Mutations in a minibinder designed against RecX

The target was the bacterial regulatory protein RecX.

Target sequence: MPRKISRRRGSGPPAPRAPAIDAGLRLLAGRAHSRAEVRRKLARRGYDLDDVEGAVNRLVELGYLDDASFAAGHVRRRSGTHGPLALSAELSARGVDRRMADAALAGFDPEAQLAAATRLAVRLAGRSRPAGYRELLESVGAKLLRRGFSMTVAREACRAVWAGTGTTPSA

Starting binder sequence: MSPEEIERALREAAKNTSPEGKEFAEILIRFVRRQARSGDSDPEEAQEAFQEFLLLYRAFVRSE

The predicted pose of the binder on its target:
Amino acid sequence: MPRKISRRRGSGPPAPRAPAIDAGLRLLAGRAHSRAEVRRKLARRGYDLDDVEGAVNRLVELGYLDDASFAAGHVRRRSGTHGPLALSAELSARGVDRRMADAALAGFDPEAQLAAATRLAVRLAGRSRPAGYRELLESVGAKLLRRGFSMTVAREACRAVWAGTGTTPSA
Amino acid sequence: MSPEEIERALREAAKNTSPEGKEFAEILIRFVRRQARSGDSDPEEAQEAFQEFLLLYRAFVRSE
Repeated sequence: MPRKISRRRGSGPPAPRAPAIDAGLRLLAGRAHSRAEVRRKLARRGYDLDDVEGAVNRLVELGYLDDASFAAGHVRRRSGTHGPLALSAELSARGVDRRMADAALAGFDPEAQLAAATRLAVRLAGRSRPAGYRELLESVGAKLLRRGFSMTVAREACRAVWAGTGTTPSA
Repeated sequence: MSPEEIERALREAAKNTSPEGKEFAEILIRFVRRQARSGDSDPEEAQEAFQEFLLLYRAFVRSE
């Protein structure tokens, strides 16, 4: 028998079988999540707002859900190939507030950024094999900018790569 | 290129870019102005950095 769904509540998804906190724990067993991610995924599974908020608050109290730890881990995993501008945008998209994102990025200091950008630039230059320093800047440098590194870091990474080829970019 | 010529080139390159591209151009313009006022850096190194930033910016905008 097809069900006519004309009531305000009758068009919603079926009631979930497990408590919201159990579904939240299962998400976290797979990987770290932000609070916003858990809210969204539980809401999509049909839990109402009170159940979602109760589960999120409880998971925070128990120490299983921590946006500061999530942000720090995100930066650690991705800072080898992404600069702070990209990491900041990724954390914002995951619902981490600006203060916590800034705190997580504070440990990704300029020396670490340059080291990461330089390692990435070495790999990129090995593929494109630019004929001169100008081509290195225009090809590899632009890709570093797309990865969220600053202009200064991208320039210095390209200078470091060029110096490593036995020619000096500053001449 | 003088600092003024570099600023003009950055504004021209940013004319039809994304909001992100316009923001980058403004950051670079502020940097160029600050360095021109300081007078403490080696002038040739400063000019080289400015020209390299312009090349990077133009390449970035083209890849959008």

All structures and binding outcomes described here came from computation, and none from experiment.

The first mutant carried E52W in helix 3 of the binder. Glu52 had hydrogen-bonded to target Tyr133, lain against Leu137 and formed salt bridges with Arg155 and Arg159. With this mutation, recognition of the target was predicted to deteriorate, and the starting sequence remained the working design. No reliable complex was obtained, probably because a bulky, neutral indole could not replace a carboxylate paired with two arginines.

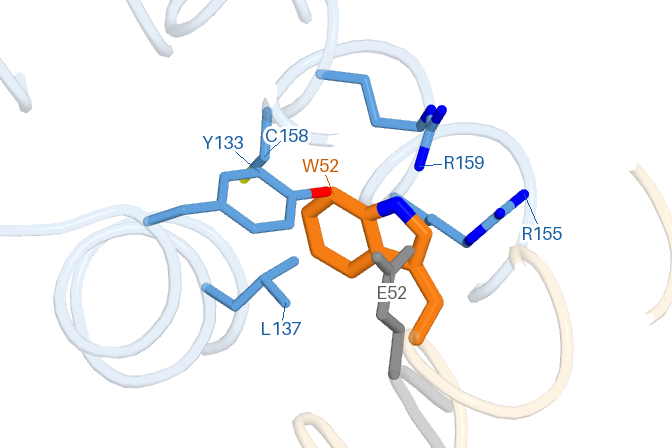
E52W laid onto the earlier pose near target Tyr133, Leu137, Arg155 and Arg159, with the old side chain gray, the new one orange and target residues blue. Each close-up shows one of several predicted models, with close polar atoms joined by dashes; the description keeps to bonds found in a majority of the models.

E26A+L55I changed Glu26 in helix 2, which had no persistent target contact, and Leu55 in helix 3, which rested against target Arg134. The mutant was predicted to bind better and became the working design. Ala26 stayed out of contact, while Ile55 reached target Leu137 as well as Arg134. The β-branched side chain may have fitted this helical surface better, although neither mutation was tested alone.

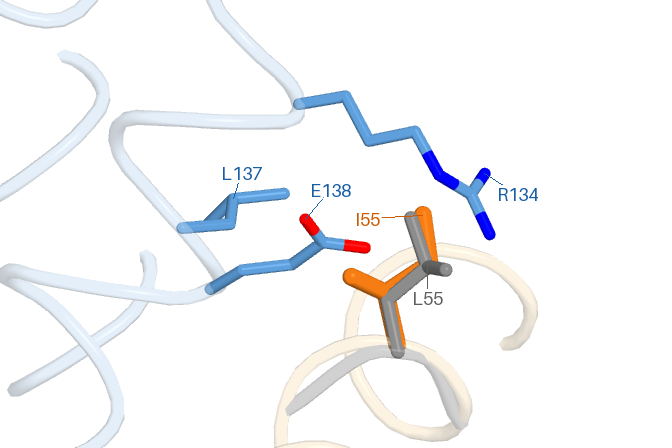
L55I beside target Arg134, Leu137 and Glu138.

L56N+E64W replaced Leu56 in helix 3, which sat against target Leu137, Gly141 and Arg155, and the terminal Glu64, which grazed target Arg146. Per the model, the pair lowered affinity sharply. The binder could not be placed with confidence. Burying a polar amide in a largely nonpolar site was a plausible cause, but the tryptophan may have contributed.

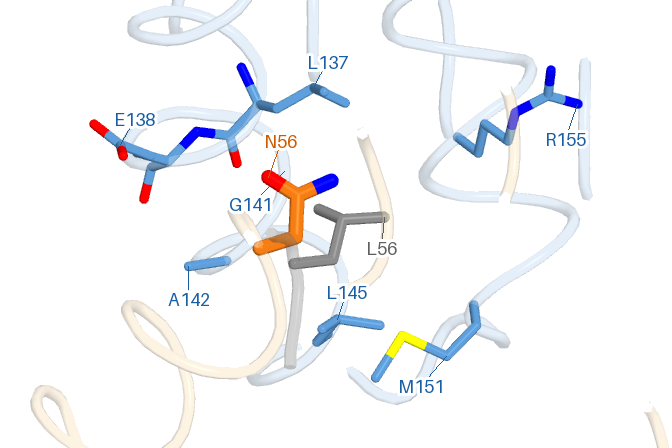
L56N laid onto the earlier pose among target residues including Leu137, Gly141, Met151 and Arg155.

E48Y+F53D altered two residues of helix 3. Glu48 had formed a salt bridge with target Arg159, and Phe53 had covered target Met151, Thr152 and Arg155. The mutant was expected to bind more weakly than the working design. Tyr48 only brushed Arg159, while Asp53 still touched Met151 and paired with Arg155. Binder Glu45 gained a bridge to Arg159, but Glu52 lost its bridge to Arg155 and Phe24 left target Leu85. The rearranged charge pairs apparently did not make up for the lost interactions.

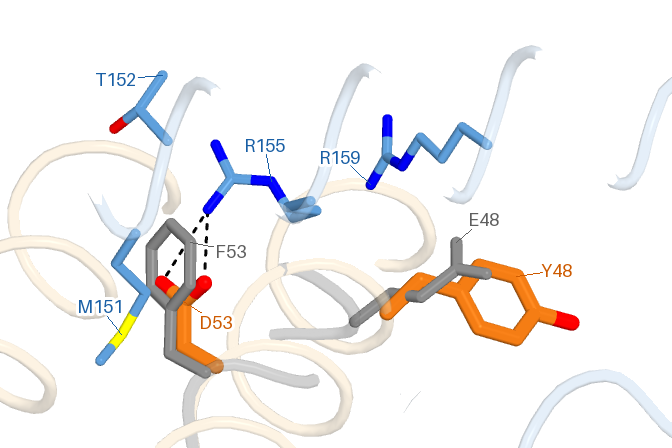
E48Y+F53D with target Met151, Thr152, Arg155 and Arg159.

Q47E changed a helix 3 glutamine that had no lasting contact with the target. Recognition was predicted to improve, and the mutation joined the working design. Glu47 made no lasting contact either, so direct interactions did not explain the gain. Added negative charge might have complemented the arginine-rich site from a distance.

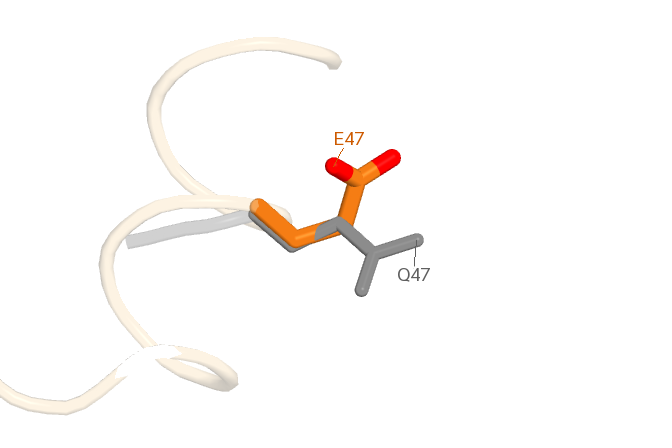
Q47E, with no target residue near enough to be drawn.

I55D replaced the isoleucine that now lay against target Arg134, Leu137 and Glu138. The mutant was modelled as a far poorer binder than the working design and had no dependable pose. Aspartate presumably removed nonpolar contact with Leu137 and brought a like charge close to Glu138, outweighing any attraction to Arg134.

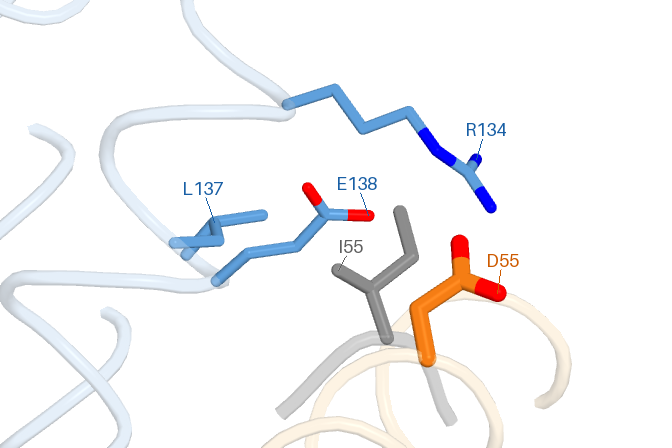
I55D laid onto the earlier pose beside target Arg134, Leu137 and Glu138.

E23Q+I55R changed the same isoleucine together with binder Glu23, which made only marginal contact with target Leu85. According to the model, affinity fell steeply. No trustworthy complex emerged. Arginine could in principle have paired with target Glu138, but its length and its repulsion from Arg134 may have made it a poor substitute. The share of E23Q was unresolved.

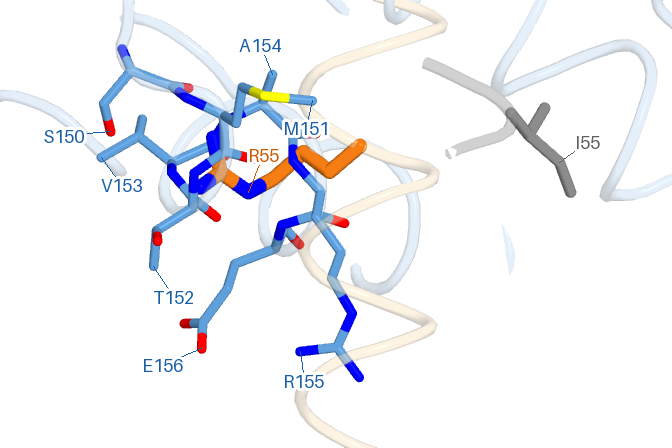
I55R laid onto the earlier pose, with target residues Ser150 through Glu156 drawn.

L28M exchanged a helix 2 leucine that touched target Met151. Weaker binding than that of the working design was expected. Met28 still touched Met151, so the contacts offered no clear explanation. The more flexible methionine may have been costlier to hold in place.

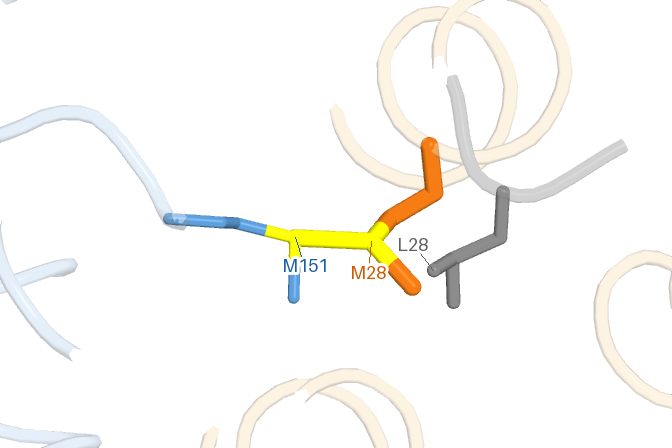
L28M beside target Met151.

F60L affected the far end of helix 3, where Phe60 lay against target Leu145 and Arg146 and made a backbone hydrogen bond with the latter. With leucine there, predicted recognition deteriorated greatly, and the bound arrangement became uncertain. Hydrophobicity alone seemed insufficient, suggesting a need for the broad, flat ring.

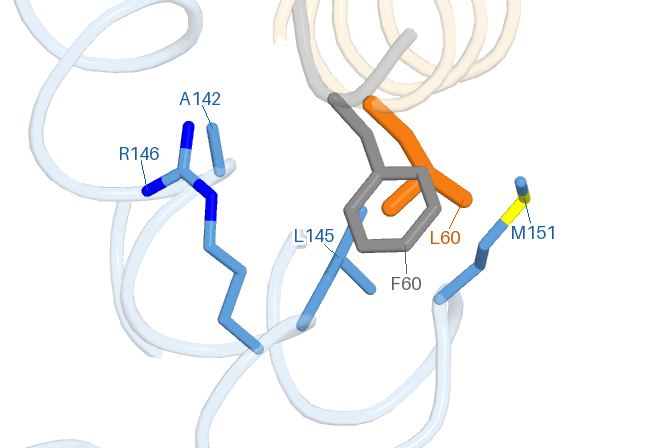
F60L with target Ala142, Leu145, Arg146 and Met151.

E64D shortened the binder's terminal residue, which lightly touched target Arg146. The result was a poorer predicted binder than the working design. Asp64 had no stable target contact, although binder Tyr57 regained a contact with target Met151 seen in the starting complex. The shorter acid perhaps could not reach the arginine, though the original contact had been tenuous.

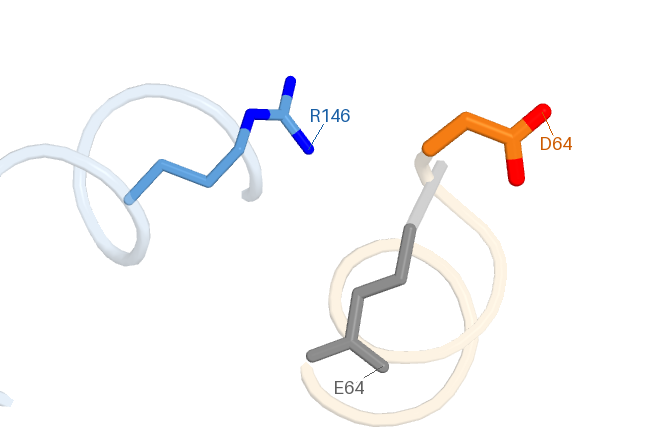
E64D near target Arg146.

F53W+F60D replaced two aromatic residues, Phe53 against target Met151, Thr152 and Arg155, and Phe60 against target Leu145 and Arg146. Per the model, affinity dropped by a large margin. No convincing pose was found. Loss of the Phe60 ring could have sufficed, as F60L suggested, so tolerance for tryptophan at position 53 remained unknown.

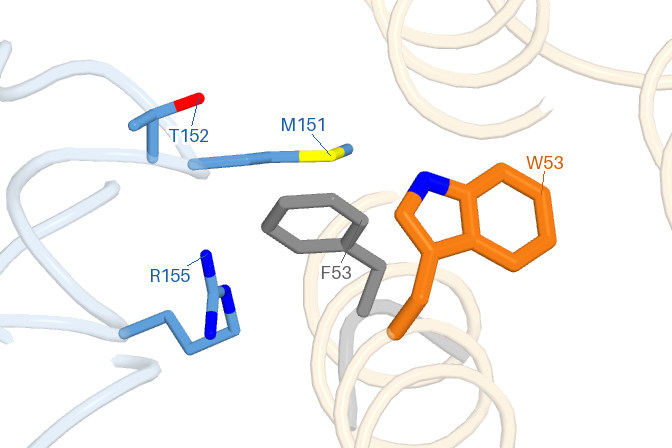
F53W with target Met151, Thr152 and Arg155.

I55A trimmed the side chain spanning target Arg134, Leu137 and Glu138 to a methyl group. The mutant was expected to bind much more weakly than the working design and could not be positioned reliably. Because alanine favors helices and adds no charge, the result pointed to a need for nonpolar bulk here.

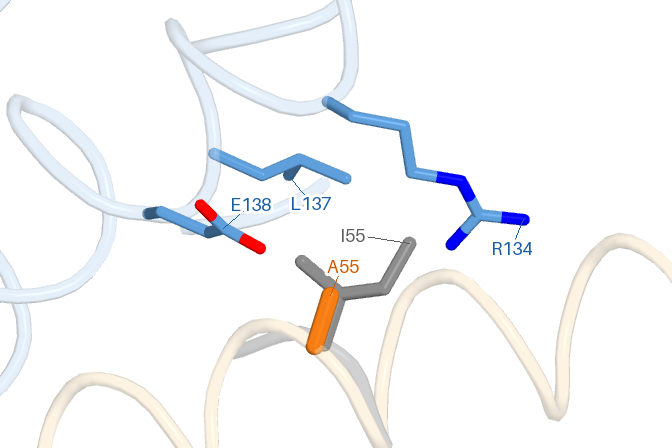
I55A beside target Arg134, Leu137 and Glu138.

F50L changed a helix 3 phenylalanine with no sustained target contact. With this mutation, recognition was predicted to improve, and Leu50 was carried into the working design. It too stayed off the target, while binder Tyr57 settled against target Met151. Altered packing within the binder may have helped, but the Tyr57 contact was an incomplete explanation, having also appeared with the unfavorable E64D.

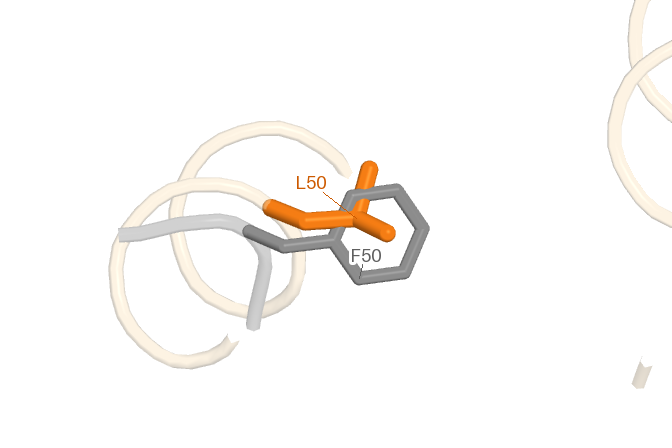
F50L, with no target residue close enough to be shown.

E52Q neutralized the glutamate that hydrogen-bonded to target Tyr133 and bridged Arg155 and Arg159. The mutant was computed to be a far poorer binder than the working design, with no well-defined pose. Glutamine has nearly the same size and can still form hydrogen bonds, so the negative charge was probably the essential feature.

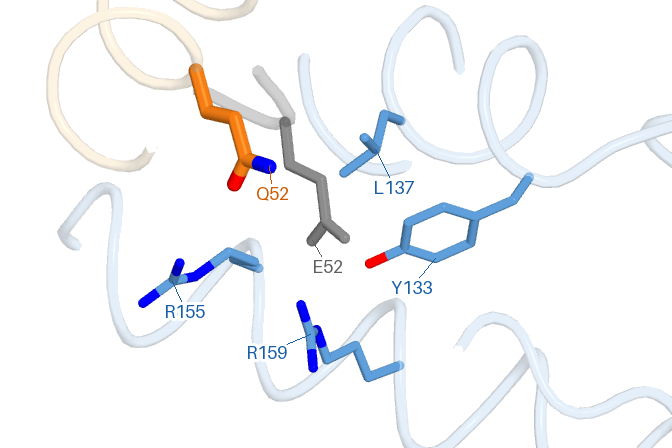
E52Q with target Tyr133, Leu137, Arg155 and Arg159.

I27F enlarged a helix 2 residue that had made no consistent contact with the target. According to the model, it raised affinity, and it was added to the working design. Phe27 reached target Met151, which binder Leu56 now also touched. The larger ring likely helped close a hydrophobic cluster around this methionine.

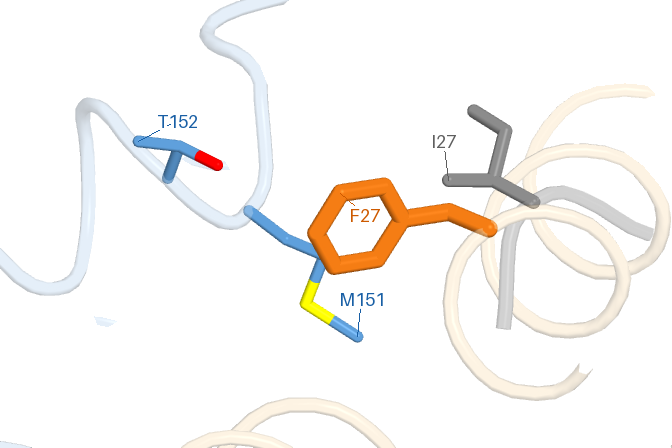
I27F beside target Met151 and Thr152.

F60I put a β-branched residue in place of the ring resting on target Leu145 and Arg146. Binding was expected to be much weaker than that of the working design. Ile60 touched both residues and also target Ala142. However, binder Phe24 and Leu28 parted from target Leu85 and Met151, respectively, and binder Ser63 lost its backbone hydrogen bond with Arg146. Seating the smaller side chain may have shifted the binder at the expense of these contacts.

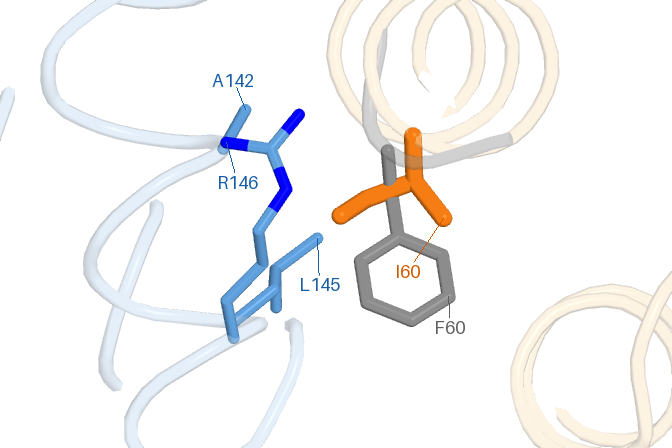
F60I with target Ala142, Leu145 and Arg146.

L28S substituted a small polar residue for the leucine adjoining target Met151. Predicted recognition deteriorated severely. Ser28 scarcely reached Met151, binder Leu56 lost contact with it, and binder Phe24 separated from target Leu85. Together with L28M, this suggested that the size and shape of leucine supported the surrounding cluster.

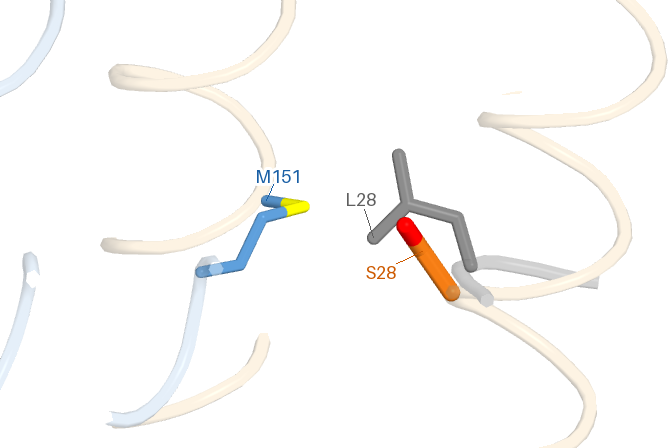
L28S beside target Met151.

I55D+F60E introduced acids in place of Ile55, which contacted target Arg134, Leu137 and Glu138, and Phe60, which contacted target Leu145 and Arg146. The mutant was predicted to be a far poorer binder than the working design and gave no credible complex. In line with the single mutations at these positions, nearby arginines apparently could not compensate for lost nonpolar packing.

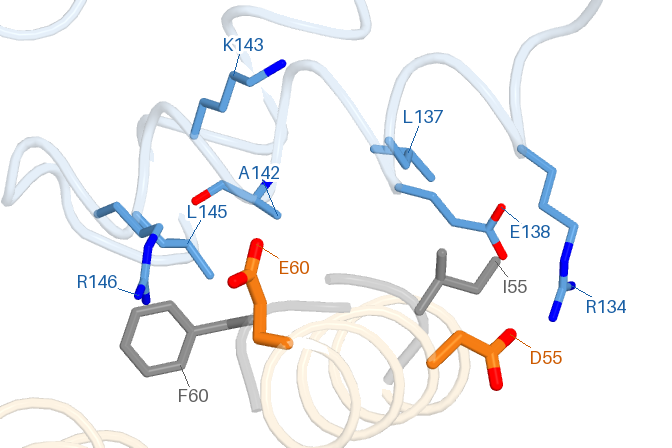
I55D+F60E laid onto the earlier pose near target residues including Arg134, Leu137, Glu138, Leu145 and Arg146.

The best design overall carried E26A+I27F+Q47E+F50L+L55I. It was predicted to bind far better than the starting design, with a confidently modelled interface.

Final binder sequence: MSPEEIERALREAAKNTSPEGKEFAAFLIRFVRRQARSGDSDPEEAEEALQEFLILYRAFVRSE

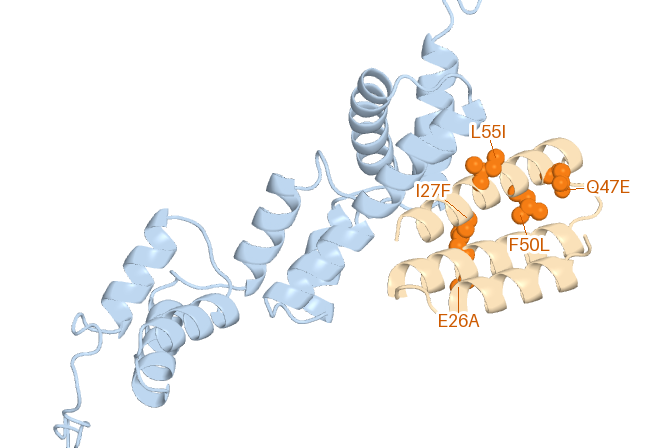
The whole final complex, with the target pale blue, the binder pale orange and side chains that differ from the start as orange spheres.

Taken together, the predictions favored a binder whose helix 3 offered RecX an acidic patch followed by a hydrophobic face. Glutamate was preferred at position 52, against target Tyr133, Arg155 and Arg159, with further salt bridges from binder Glu45 and Glu48. Position 55 favored a branched nonpolar residue such as isoleucine against target Arg134, Leu137 and Glu138, and position 60 favored phenylalanine against target Leu145 and Arg146. Target Met151 was best enclosed by binder Phe27 and Leu28, alongside Phe24, Phe53, Leu56 and Tyr57, whose individual contributions were not isolated. Outside the main contact surface, binder Glu47, Leu50 and Glu64 were preferred, for less certain reasons. The predictions argued against neutralizing position 52, shrinking or charging position 55, replacing the ring at position 60 with an aliphatic or acidic side chain, and introducing polar residues around target Met151.